Substitutions in a nanobody modelled against Leptospira hypoxanthine phosphoribosyltransferase

The nanobody covers one face of a helix, a neighbouring strand and the nearby loops of Leptospira hypoxanthine phosphoribosyltransferase, a purine salvage enzyme. All structures and outcomes here are computed, and none is measured.

Target sequence: MKALFSEERIHNRVDELGREISRDFLGKELILIGVLNGGFIFTADLCRSIAIPHEIDFIGASSYGDEKESSGKIEYTKFLKRSIKGKSVLIVEDIVDTGRTLEFLVNDLMKHQPLSLKIAALFWKKEKANPHLYVDYYGFEIGDEYLVGYGLDHAGMYRNLPYVASLEPDDSKDD

Starting nanobody: QVQLQESGGGLVQAGGSLRLSCAASGNIRGMSIMGWYRQAPGKEREFVAAILLGGELNYADSVKGRFTISRDNAKNTVYLQMNSLKPEDTAVYYCASIYNDYWGQGTQVTVSS

The predicted pose of the binder on its target:
Amino acid sequence: MKALFSEERIHNRVDELGREISRDFLGKELILIGVLNGGFIFTADLCRSIAIPHEIDFIGASSYGDEKESSGKIEYTKFLKRSIKGKSVLIVEDIVDTGRTLEFLVNDLMKHQPLSLKIAALFWKKEKANPHLYVDYYGFEIGDEYLVGYGLDHAGMYRNLPYVASLEPDDSKDD
Amino acid sequence: QVQLQESGGGLVQAGGSLRLSCAASGNIRGMSIMGWYRQAPGKEREFVAAILLGGELNYADSVKGRFTISRDNAKNTVYLQMNSLKPEDTAVYYCASIYNDYWGQGTQVTVSS
């Protein structure tokens, strides 16, 4: 395991994003929608860095157990409790890669008729991103690293780490 | 930068029809979700219709069955066909993109009784 993003570096970047969002959404009816489970820590820290009044809700969605050619079948594990109609929505994700889960969520949330919808992600795999999606606020651009910590898991583990690390194949050289 | 330009608004009698157009230009990457909103005097801006990712159509309940949204990708143009118009449909109509921070200047629709 190789540490890539320290607790301090993440904290500083989240503060920057919070200030930016506060400016951009000043005077608007803002609601954050955190995507569980991976996004729960980023959402908690981000909302505390946003200086304007706002609502917070969460959704749970999973796409797993698919065959290799997954058609992107998404199941909700938690539904929104608050209405988003007429509100400025900010989806808060931990990581965006191909964006298939995010496409589904964007379409579904748009059916509830928000005034606007934007995306915040702590990590963005921009080179692999879906050309139909743009991440409006991002913490860091990353490559193909497999990340754990700060809400990100491997097999349910490591979400509690205050930093973000990569799991690397070279860590297994000690057989 | 994205520019959205509405046209086709005007004055029409109740029961009449209008077709609004929204021409999109600039650096739009695949105009993923396009929609129409409207704002009547003294009221908040409200959703009218949208074309979602993958082409699914979404309408406000107040316009279902009367309004039809469509798209001509070759022209980068989104249309709103408005039939059976009512005085309550009087508003400035705005075209918007997926980010909804890209808005047109609006086109006035006035429906007289």

Numbering is sequential along each chain and follows no antibody scheme. Initially, nanobody I33, L52 and L53 rest against the target helix, where E56 pairs with target K111. In CDR3, Y99 lies against target Y134 and D101 pairs with target K28. Each mutant is built on and compared with the current lead, at first the starting nanobody.

1. G30K/L53H/D101E decreases predicted affinity. The mutant has no reliable placement, so its contacts are unknown. In the current lead, CDR2 residue L53 lies against target E103, V106 and N107, D101 pairs with target K28, and G30 has no stable partner. The more polar histidine may suit the helix less well, but its effect is not isolated.

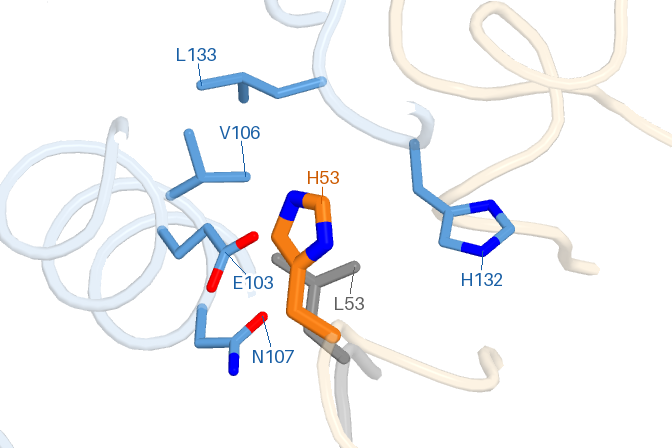
L53H near target E103, V106 and N107, with the old side chain gray, the new one orange and target residues blue. Throughout, dashed lines are the polar contacts of just the one model drawn; the discussion ignores those that don't recur across predictions.

2. G30S/I98L/Y99F leaves predicted affinity about the same. Without its hydroxyl, nanobody position 99 loses the hydrogen bond to the target Y134 backbone and only brushes the surface. L98 grazes target L117 as isoleucine did, and S30 has no stable partner. A new contact between nanobody N58 and target K111 may offset the lost bond.

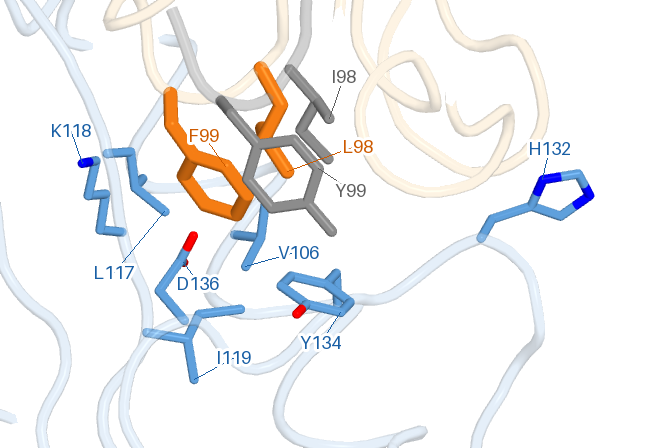
Y99F and I98L near target L117, K118 and Y134.

3. With I33Y/L53I/E56D/D101E, predicted affinity is essentially unchanged. Y33 keeps the contact with target M110, and I53 keeps target E103, V106 and the backbone hydrogen bond to N107. The shorter D56 and longer E101 lose their salt bridges to target K111 and K28, suggesting that neither is indispensable here.

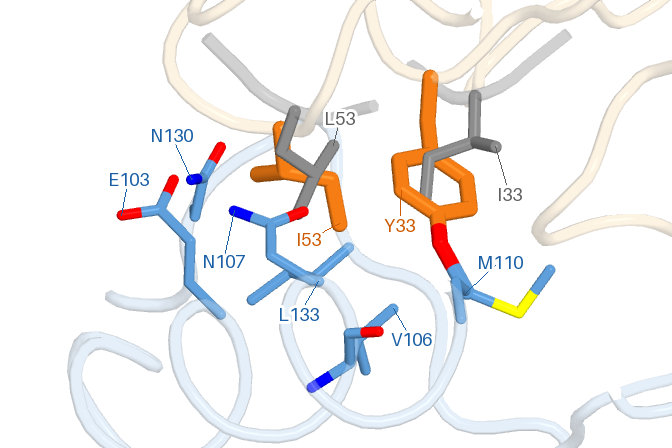
L53I and I33Y near target V106, N107 and M110.

4. L52V/N58R sharply decreases predicted affinity, and the model cannot place the mutant with confidence. In CDR2, L52 spans target N107, M110 and K111, while N58 skims the last two. Valine may be too short to cover this patch, and arginine may be repelled by target K111.

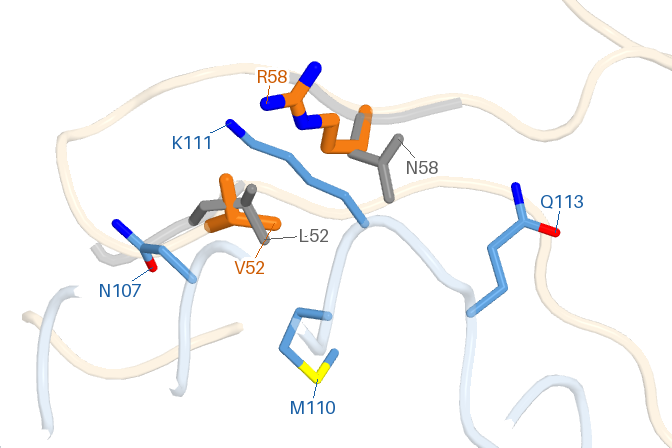
L52V and N58R laid onto the earlier design's pose, near target N107, M110 and K111.

5. S32A/L52N/E56K/Y99R has little effect on predicted affinity. R99 hydrogen-bonds to the backbones of target L117 and Y134 and forms a salt bridge with target D136. Meanwhile, A32 loses the hydrogen bond to target H132, N52 retains only target M110, and K56 gives up the salt bridge to target K111. Gains in CDR3 plausibly cancel losses elsewhere.

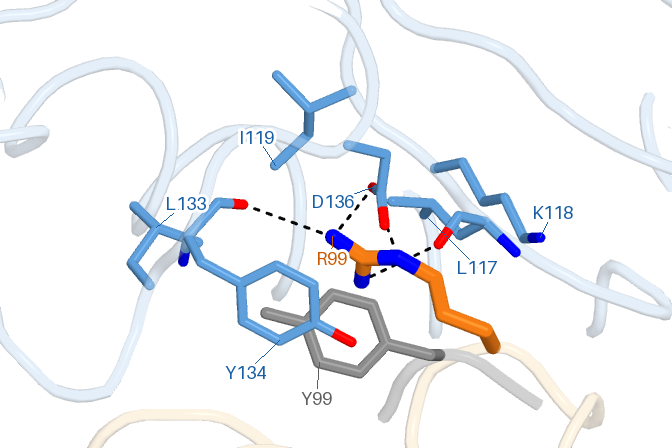
Y99R near target L117, Y134 and D136.

6. For L53T/N100S/D101Y, predicted affinity decreases steeply. No dependable complex emerges. Threonine offers less nonpolar surface to the target helix than leucine, and tyrosine cannot replace the charge facing target K28, so either could contribute. Nanobody N100 has no stable contact to lose.

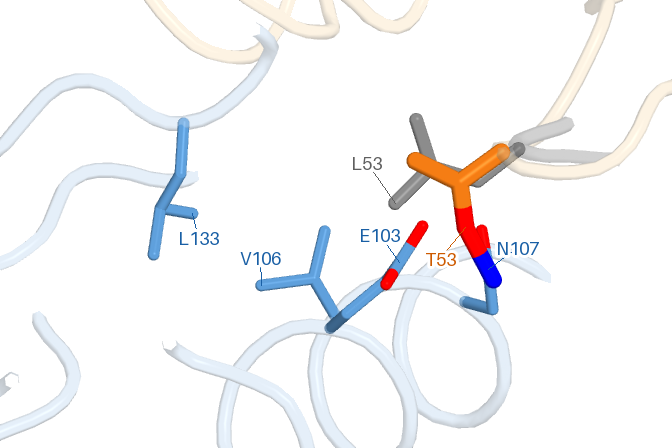
L53T near target E103, V106 and N107.

7. I33F/Y59Q/N100L/D101W also causes a large decrease in predicted affinity, with the binding position unresolved. Nanobody Y59 and N100 have no lasting partners, whereas I33 touches target M110. Since tyrosine is tolerated at 33 in mutant 3, the bulky, uncharged tryptophan near target K28 and K118 is a likelier cause than phenylalanine.

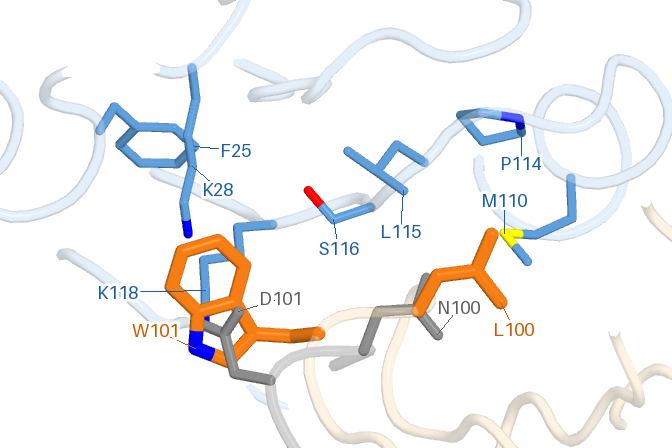
D101W and N100L near target K28, L115 and K118.

8. G30N/N100I makes no appreciable difference to predicted affinity. Neither the CDR1 position nor the CDR3 position engages the target steadily, before or after substitution, which probably explains the tolerance.

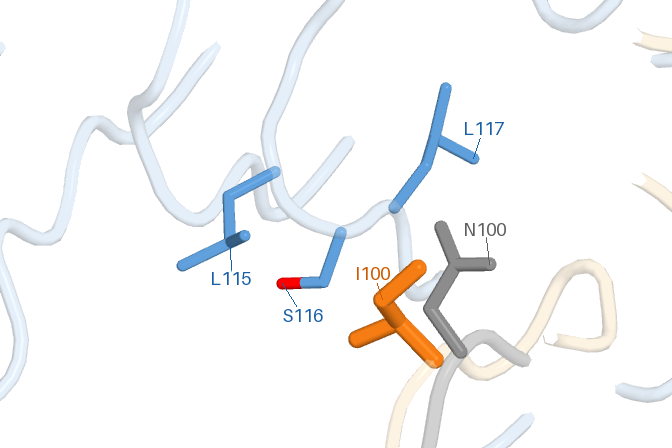
N100I near target L115, S116 and L117.

9. Under L52W/L53N/I98P, predicted affinity decreases greatly. The model finds no trustworthy arrangement. Both CDR2 leucines that cover the target helix are replaced, one by a large ring and one by a polar amide. Proline also removes a backbone hydrogen-bond donor beside target L117 and could distort CDR3.

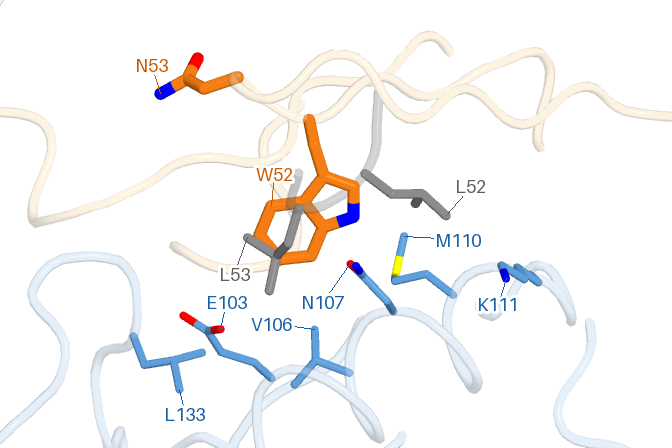
L52W and L53N laid onto the earlier design's pose, near target V106, N107 and M110.

10. L52P/L53F produces a marked decrease in predicted affinity and leaves the placement uncertain. Proline may bend the CDR2 backbone, through which nanobody position 53 hydrogen-bonds to target N107. The result therefore says little about phenylalanine alone.

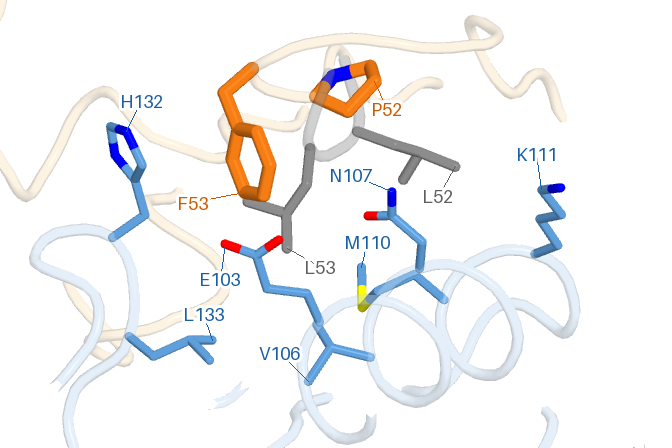
L53F and L52P laid onto the earlier design's pose, near target V106, N107 and M110.

11. I98R/N100S increases predicted affinity, and this mutant becomes the current lead. Where I98 only grazed target L117, R98 pairs backbone to backbone with it, touches target M110, hydrogen-bonds to the target L117 and Y134 backbones and forms a salt bridge with target D136. S100 adds a hydrogen bond to the target L115 backbone, although nanobody Y37 loses its bond to target P114. Arginine appears to suit this cluster of backbone oxygens and an acid, but the two substitutions share the credit.

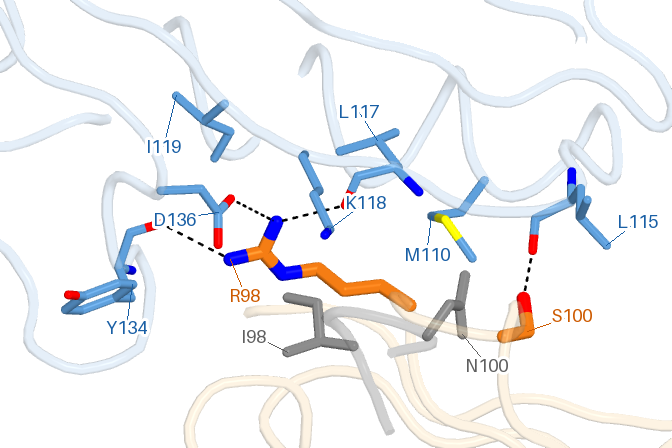
I98R and N100S near target L115, L117, Y134 and D136.

12. S32A/L53G/R98L/D101A brings a steep decrease in predicted affinity. No credible complex is obtained. The substitutions remove side chains that engage target H132, the helix, D136 and K28, respectively, so the loss may well be cumulative.

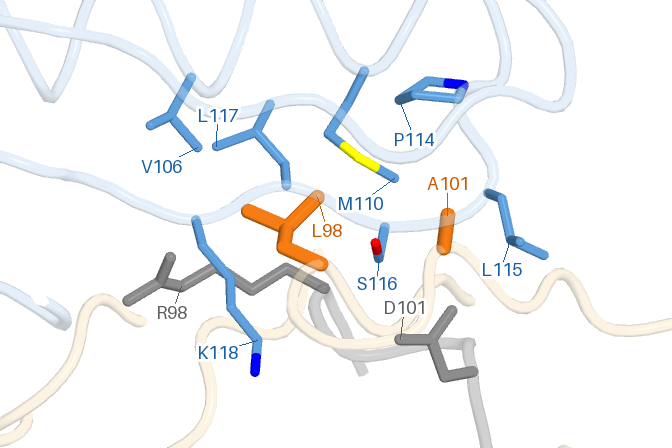
R98L and D101A near target M110, S116 and L117.

13. With R29H/S32R/Y99F, predicted affinity decreases strongly. H29 still touches target Y134 but loses the hydrogen bond to it. F99 leaves target K118 and D136 for M110, and nanobody R98 loses its backbone pairing with target L117. R32 gains hydrogen bonds to the target P131 and L133 backbones, but its bulk may pull the nanobody out of register with the strand.

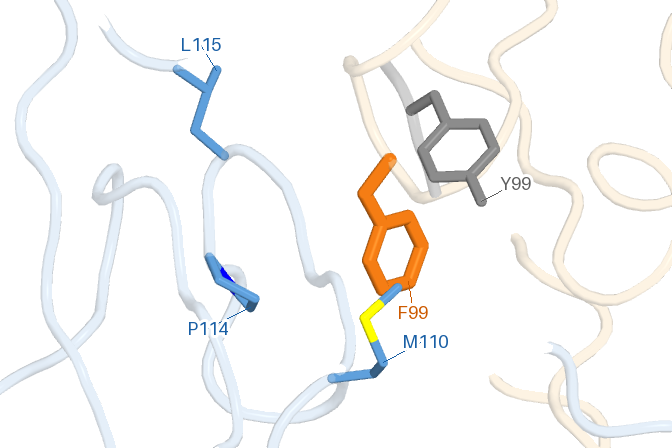
Y99F near target M110, P114 and L115, with the old binder laid onto the new pose.

14. L53Y/R98I decreases predicted affinity. The nanobody shifts, and Y53 keeps the helix contacts of leucine but loses target L133. I98 touches only target M110, giving up the bonds to target L117, Y134 and D136. Losing that polar network is the likelier cause.

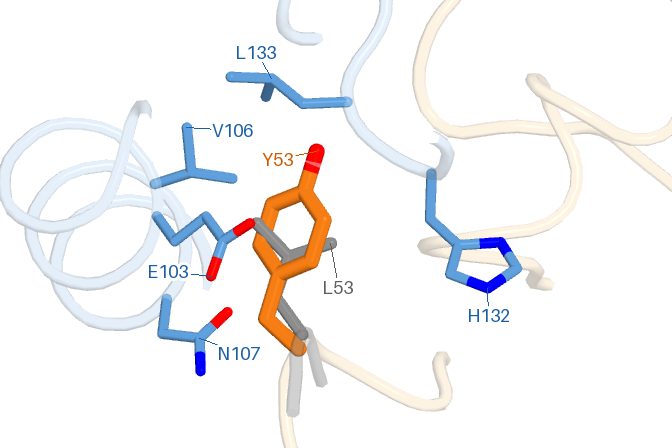
L53Y near target E103, V106, N107 and L133.

15. Predicted affinity for R29I/R98L decreases. I29 loses hold of target Y134, L98 retains only target M110, and nanobody Y99 lets go of target K118 and D136. New contacts between framework Y37 and target L115 apparently do not compensate for a nonpolar side chain replacing each arginine.

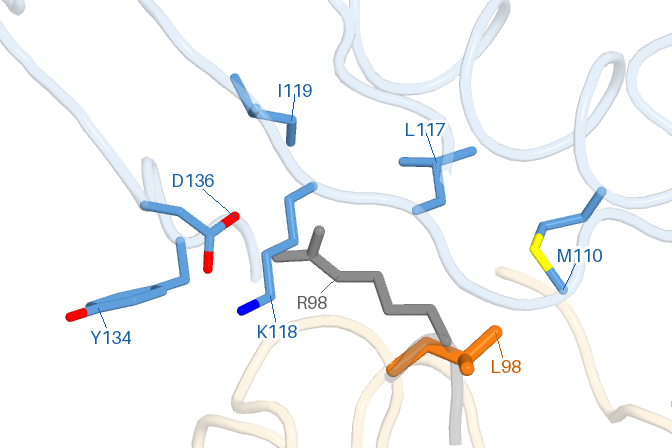
R98L near target M110, L117 and D136.

16. L53Y/R98I/Y99R increases predicted affinity and becomes the current lead. It differs from mutant 14 only by Y99R, which isolates the benefit of that substitution in this background. R99 takes over the hydrogen bonds to the target L117 and Y134 backbones and the salt bridge to D136, while I98 keeps the backbone pairing with target L117. Y53 holds the helix and now also reaches target H132, hydrogen-bonding to its backbone. The site thus seems to accept an arginine from either CDR3 position.

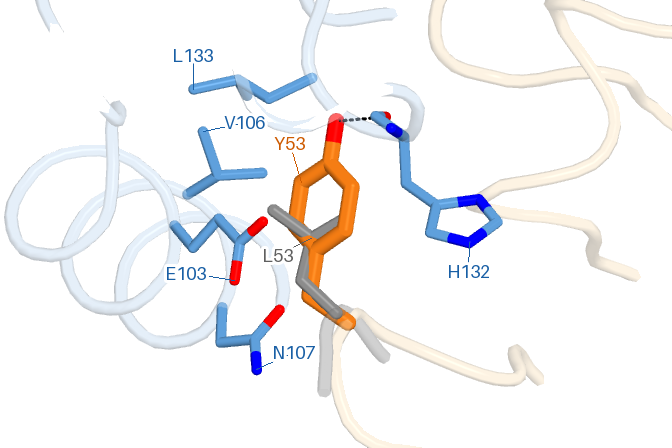
L53Y near target V106, N107, H132 and L133.

17. R29Y/L52N/Y53L/N58F leads to a large decrease in predicted affinity. L53 touches only target H132, abandoning the helix, and N52 trades contact with target M110 for a hydrogen bond to N107. F58 lies along the helix but loses the hydrogen bond to the target M110 backbone, and nanobody E56 loses its salt bridge. Y29 spreads across target P131 to Y134. Since L53 and N52 are each tolerated in earlier designs, the combined changes probably unseat CDR2.

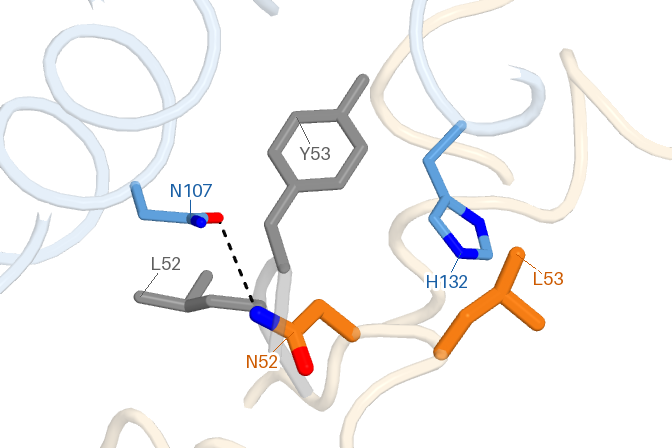
Y53L and L52N near target N107 and H132, with the old binder laid onto the new pose.

18. With I28R/R29Y/I33L/N58Y, predicted affinity increases, and the mutant is carried forward. In CDR1, R28 rests against and hydrogen-bonds to target Y134, where isoleucine had no stable partner. Y29 keeps contact with target Y134 and adds a hydrogen bond to D136. L33 settles against target V106 and M110, where isoleucine only skimmed the helix. Y58 lies against target K111, and its hydrogen bond goes to that backbone instead of M110. These gains seem to outweigh the lost bond between nanobody S32 and target H132, although none is isolated.

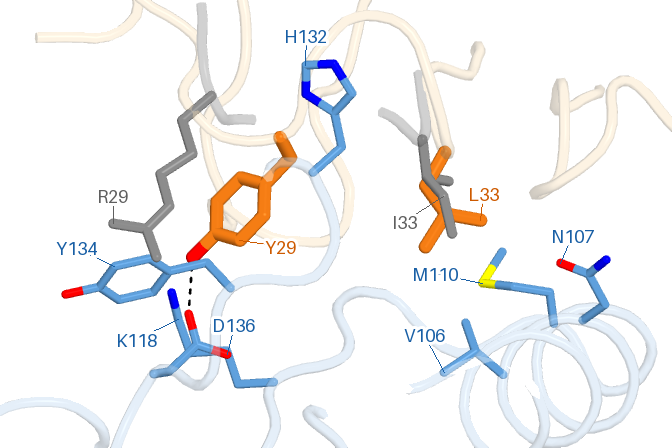
R29Y and I33L near target V106, M110, Y134 and D136.

Mutant 18 is the best design overall, with a confidently modelled interface and far higher predicted affinity than the start. It carries I28R/R29Y/I33L/L53Y/N58Y/Y99R/N100S, with position 98 restored to isoleucine.

Final nanobody: QVQLQESGGGLVQAGGSLRLSCAASGNRYGMSLMGWYRQAPGKEREFVAAILYGGELYYADSVKGRFTISRDNAKNTVYLQMNSLKPEDTAVYYCASIRSDYWGQGTQVTVSS

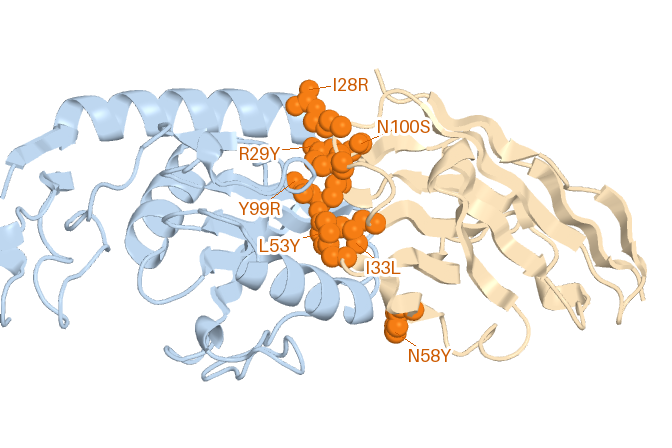
The whole final complex, with the target pale blue, the nanobody pale orange and side chains that differ from the start as orange spheres.

The predictions favor a CDR3 arginine that reaches target D136 and the backbones of target L117 and Y134, best supplied from position 99 beside an I98 that pairs with the strand. Along the target helix, they favor leucines at nanobody positions 33 and 52 over M110 and, in this setting, tyrosines at 53 and 58. Nanobody R28 and Y29 offer broad, hydrogen-bonding side chains to target Y134 and D136, while framework Y37, F47 and W103 cover target Q113 to L115. Nanobody E56 and D101 complement target K111 and K28, though these salt bridges are not always needed.

The predictions argue against removing the CDR3 arginine without a replacement. Proline at nanobody position 52 or 98, small side chains at 53, an uncharged residue at 101 and simultaneous replacement of 52 and 53 also accompany decreases in predicted affinity, although each occurs only alongside other substitutions.